Scientist: The site on this MqsR family toxin, from a gammaproteobacterial type II toxin-antitoxin system, mixes acidic side chains with hydrophobic ones across strands and loops. How does a binder cover the greasy parts without stranding the charges away from water?

The target is: MGFKDVKSQVITCLENGSYDHEIREKIDVKNLFQCGQLNDDEVIELIRQTRGNEYEYSPHHQAPTIDVHVLKPFKNGKRWYIKFYFIEPDAMFISVHESGV

The starting minibinder, 76 residues long, is: QLTKAENKRFIELRKQAYRILHAENPDPALDVIQEMIKLLRAGDEEGLRKFFAKHAPPSAKPLMDELIALAKKANQ

Colleague: We can compare variants, each built on the best design so far, which I call the parent sequence. Every structure and every shift in binding here is a computed prediction, unconfirmed by measurement.

Scientist: Which way does affinity move with R to Y at position 14, in the binder's first helix?

Colleague: Sharply downward, in the prediction. Binder R14 forms a salt bridge with target D90, and with tyrosine there is no reliable bound arrangement. A neutral ring cannot supply that charge pairing, which may explain the loss.

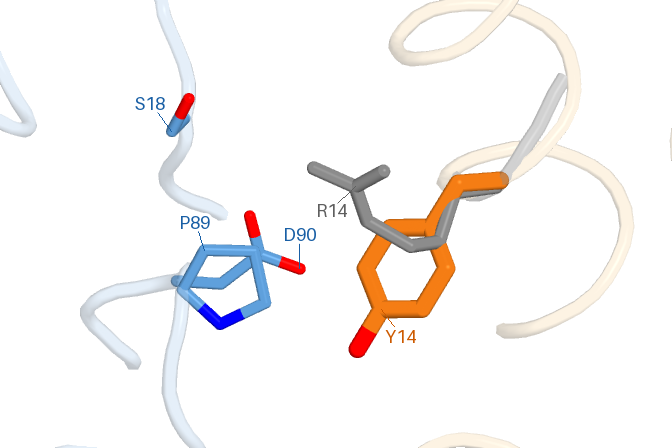
R to Y at position 14, overlaid on the parent's pose near target S18, P89 and D90, with the old side chain gray, the new one orange and target residues blue. Throughout, dashed lines are the polar contacts of just the one model drawn; only those that persist from model to model count as bonds in the text.

Scientist: Does R to T at position 41, in the second helix, outperform the parent sequence?

Colleague: No, predicted binding is on par. Binder R41 pairs with target E88, while threonine makes no lasting contact, so that salt bridge appears dispensable. The parent sequence stays.

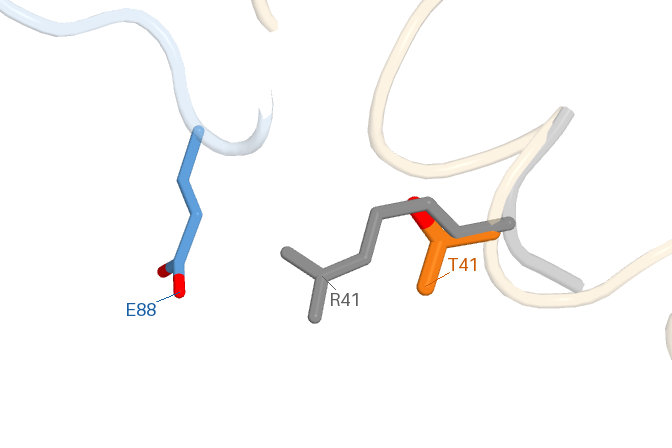
R to T at position 41, beside target E88.

Scientist: I need a binder at least as good as the parent sequence. Does K to R at position 15 clear that bar?

Colleague: No, it is predicted to fall far short. Binder K15, in the first helix, hydrogen bonds to the backbone of target G17 and Y19, and the arginine variant cannot be placed with confidence. Since the charge is kept, the shape of lysine's compact tip probably matters.

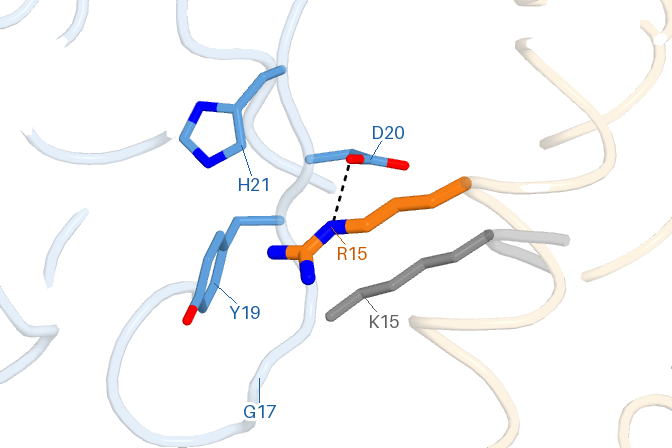
K to R at position 15, with target G17, Y19 and D20.

Scientist: What happens to binding with H to W at position 22?

Colleague: It is predicted to improve greatly. Histidine in this first-helix position rests against target I23, whereas tryptophan reaches both E22 and I23, plausibly burying more surface. Binder R41 also gains a hydrogen bond to the backbone of target E88. This becomes the parent sequence.

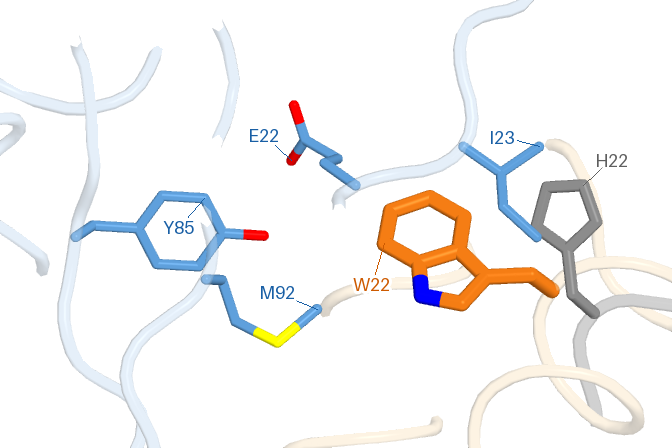
H to W at position 22, with target E22, I23, Y85 and M92.

Scientist: Where does affinity go with K to Y at position 15, P to Q at position 26 and L to W at position 30?

Colleague: Far downward, as modelled, with no dependable complex. In the parent, binder K15 bonds to the target backbone, loop residue P26 has no steady partner, and L30 nestles among target H60, A63, I66, Y85 and I87. Losing lysine's bonds or crowding leucine's niche could each hurt, but the effects cannot be separated.

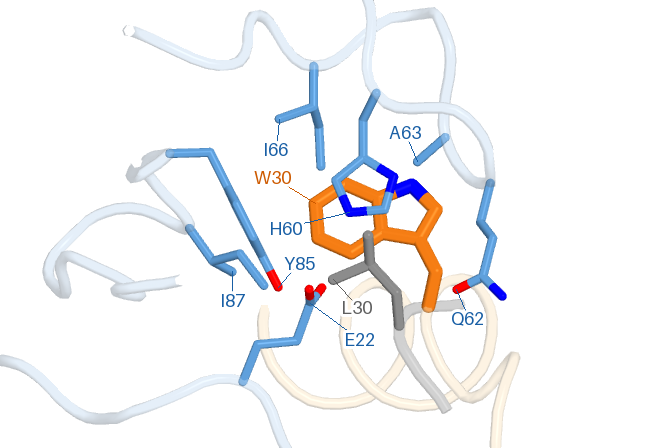
L to W at position 30, overlaid on the parent's pose near target H60, A63, I66, Y85 and I87.

Scientist: Is it fair to say that I to F at position 37 beats the parent sequence?

Colleague: No, it is predicted to underperform. Binder I37, in the second helix, lies against target I87, and phenylalanine adds P89 and D90. However, binder Y18 loses its hydrogen bond and packing with target D90, and binder R41 its salt bridge with target E88. The ring seems to disturb its neighbours.

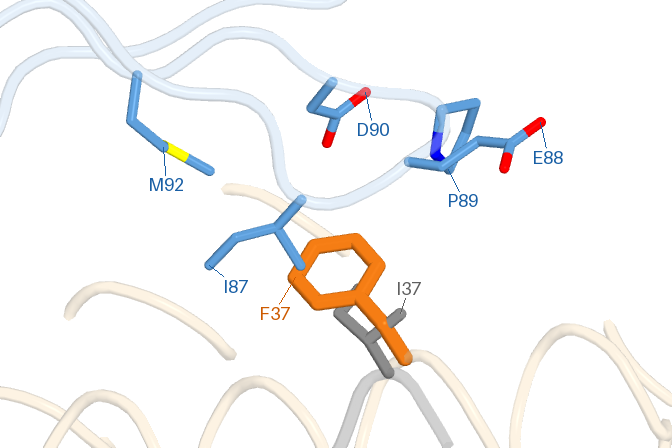
I to F at position 37, with target I87, P89 and D90.

Scientist: Is D to E at position 31 at least as good as the parent sequence?

Colleague: Yes, it matches it in the prediction, without replacing it. Binder D31, in the second helix, has no stable contact, and the longer glutamate only grazes target Q62.

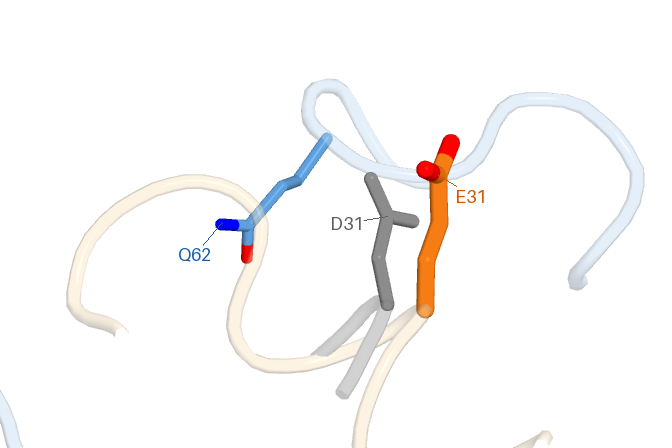
D to E at position 31, beside target Q62.

Scientist: What if we combine P to N at position 28, L to P at position 30 and D to E at position 31?

Colleague: Predicted binding improves, and all three are carried forward. Binder position 28 still just brushes target Q62, proline keeps only target H60 of leucine's partners, and binder E31 meets target A63. The backbones of binder P26 and D27 now hydrogen bond to target Q62, and binder R19 leans on target I23. Proline near the start of the second helix may help set the preceding loop, though no single change can take the credit.

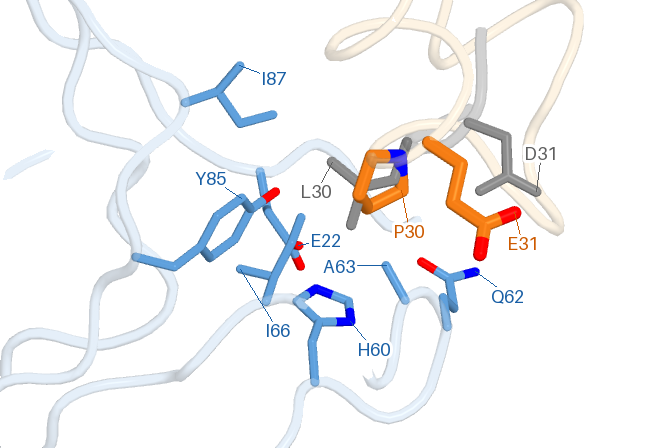
L to P at position 30 and D to E at position 31, with target H60, Q62 and A63.

Scientist: How does affinity move with R to M at position 14, K to V at position 15 and E to W at position 31?

Colleague: Steeply downward, by prediction, and no trustworthy placement emerges. The changes remove side chains that engage target D90, the G17 and Y19 backbone, and A63, respectively. The earlier single changes make binder positions 14 and 15 the likelier culprits.

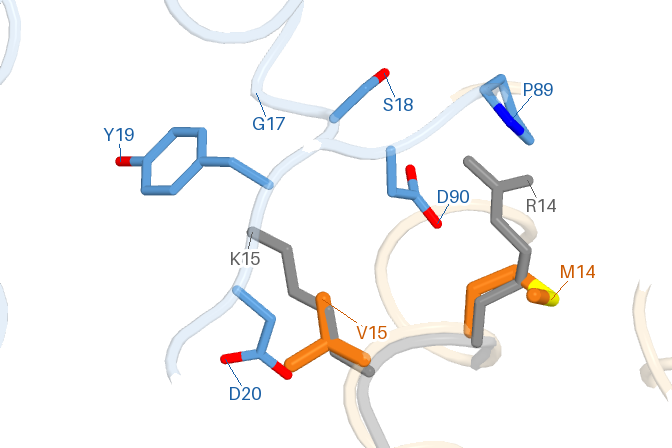
R to M at position 14 and K to V at position 15, overlaid on the parent's pose near target G17, Y19 and D90.

Scientist: Does a variant with Y to R at position 18, E to N at position 31 and R to H at position 41 outperform the parent sequence?

Colleague: No, its computed binding is weaker. Binder Y18, in the first helix, lies across target D20, D90 and M92 and hydrogen bonds to D90. Arginine forms salt bridges with both aspartates, and binder N31 bonds to the backbone of target Q62. But binder H41 gives up arginine's bonds to target E88, and binder K15 loses both backbone partners. The losses apparently outweigh the gains.

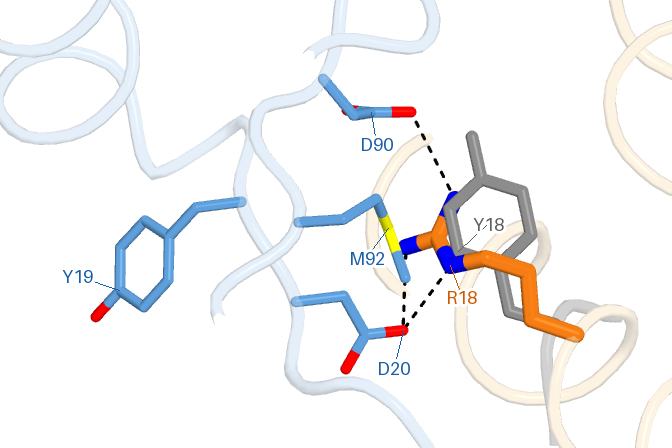
Y to R at position 18, with target D20, D90 and M92.

Scientist: Does R to N at position 41 meet the standard of the parent sequence?

Colleague: Yes, it is predicted to match it, so the parent stays. Asparagine loses both the salt bridge and the backbone hydrogen bond to target E88. As with threonine, water may compensate for the missing partner.

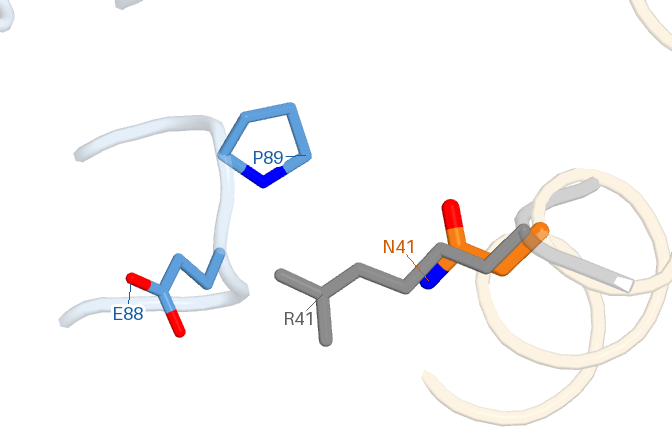
R to N at position 41, near target E88 and P89.

Scientist: What happens with P to D at position 30?

Colleague: Modelled binding gets much weaker. Binder P30 sits against target H60, while the aspartate variant finds no convincing bound position. A carboxylate is probably costly to bury near the target's hydrophobic I66, Y85 and I87.

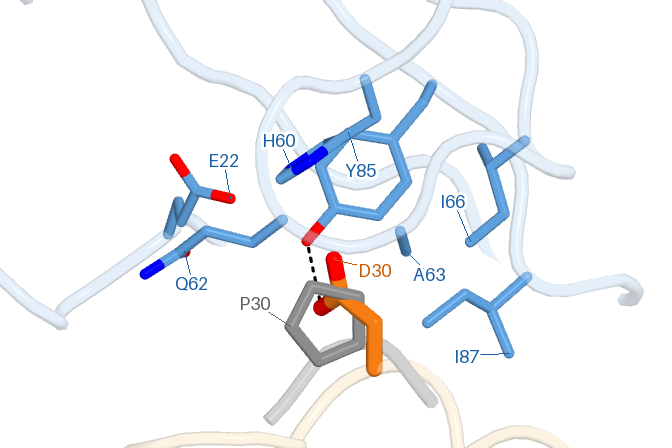
P to D at position 30, with target H60, I66, Y85 and I87.

Scientist: Which direction does affinity take with W to V at position 22?

Colleague: Downward by a wide margin, as computed. Valine keeps target I23 but no longer reaches E22. Binder Y18 also loses its packing against target D20, and binder R19 against target I23. Together with histidine's result, this suggests that the position needs a broad ring.

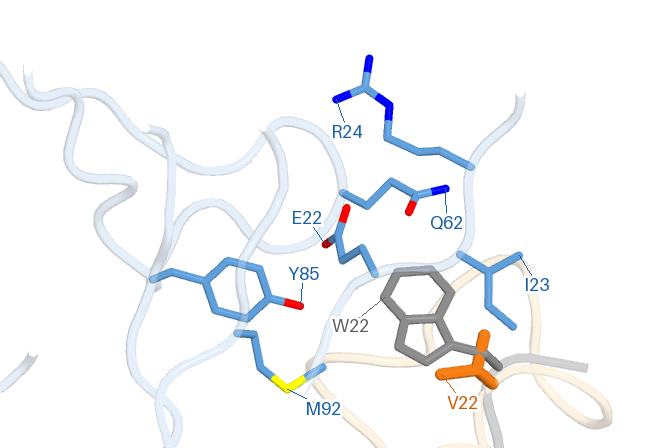
W to V at position 22, with target E22 and I23.

Scientist: Would you say Y to K at position 18 outperforms the parent sequence?

Colleague: No, it is expected to bind more weakly. Lysine trades tyrosine's hydrogen bond for salt bridges with target D20 and D90. Binder I11 gains contact with target G17, but binder K15 loses its bond there. The arginine variant behaves similarly, so a flexible cation may shift the helix unfavorably.

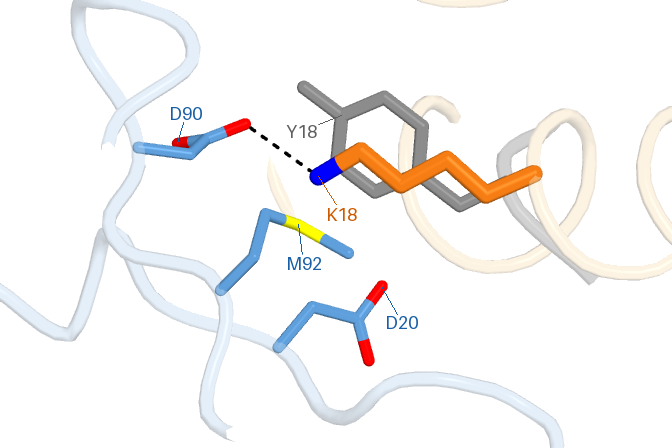
Y to K at position 18, with target D20, D90 and M92.

Scientist: Does I to A at position 37 at least equal the parent sequence?

Colleague: Yes, it surpasses it in the prediction and becomes the new parent. Isoleucine presses on target I87 and P89, while alanine only skims I87 and E88, and binder E31 leaves target A63. Those contacts do not explain a gain, although phenylalanine's result fits the idea that less bulk lets the helix settle.

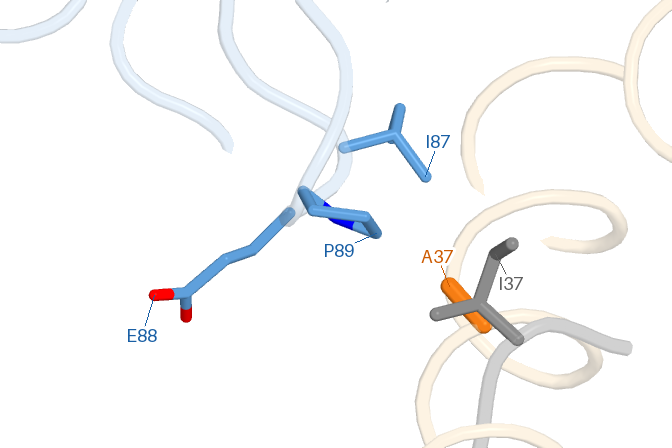
I to A at position 37, with target I87, E88 and P89.

Scientist: What does I to T at position 33 do to binding?

Colleague: Very little, as modelled, and it is not kept. Binder I33, in the second helix, rests on target I87, which threonine hardly reaches. Binder Q34 also loses that partner, but binder Y18 picks it up, perhaps compensating.

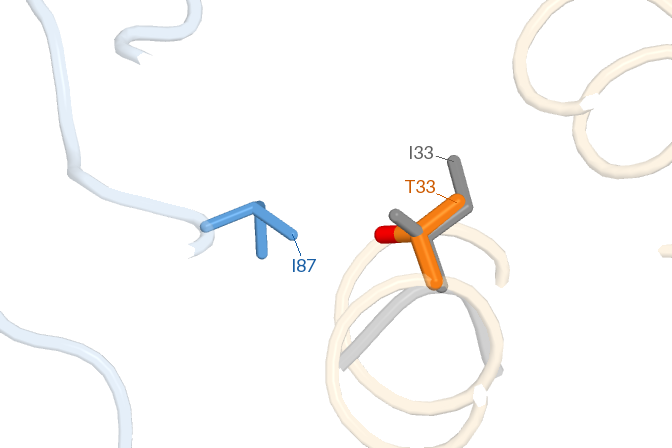
I to T at position 33, beside target I87.

Scientist: Which way does affinity move with R to N at position 19?

Colleague: It is predicted to stay about level, and the parent stands. Binder R19, in the first helix, forms a salt bridge with target D20, whereas asparagine only brushes target I23. That charge pair seems to add little.

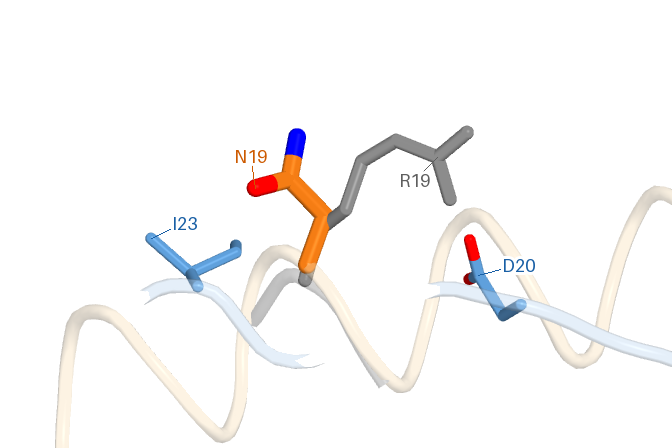
R to N at position 19, with target D20 and I23.

Scientist: Which design comes out best overall?

Colleague: The one carrying W22, N28, P30, E31 and A37. It is predicted to bind far better than the start, with a confidently modelled interface.

Its sequence is: QLTKAENKRFIELRKQAYRILWAENPDNAPEVIQEMAKLLRAGDEEGLRKFFAKHAPPSAKPLMDELIALAKKANQ

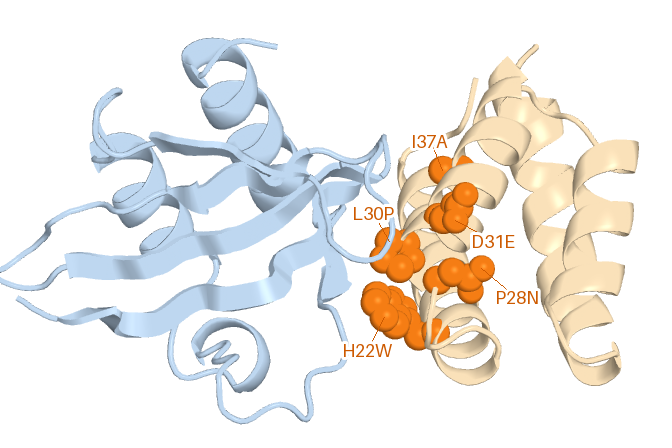
The whole final complex, with the target pale blue, the binder pale orange and side chains that differ from the start as orange spheres.

Scientist: So what does this target want from a binder?

Colleague: On the binder's first helix, the predictions favor arginine at 14 for target D90, lysine at 15 for the target's G17 and Y19 backbone, tyrosine at 18 across target D20, D90 and M92, and tryptophan at 22 against target E22. Further along, they favor a loop whose backbone bonds to target Q62, proline at 30 with its accompanying changes, and a small side chain at 37. Binder positions 19, 33 and 41 tolerate the single changes tried.

They argue against replacing binder R14 or K15, a cation at 18, a small residue at 22, aspartate at 30 and bulk at 37. Even on this acidic site, fit appears to matter more than extra salt bridges.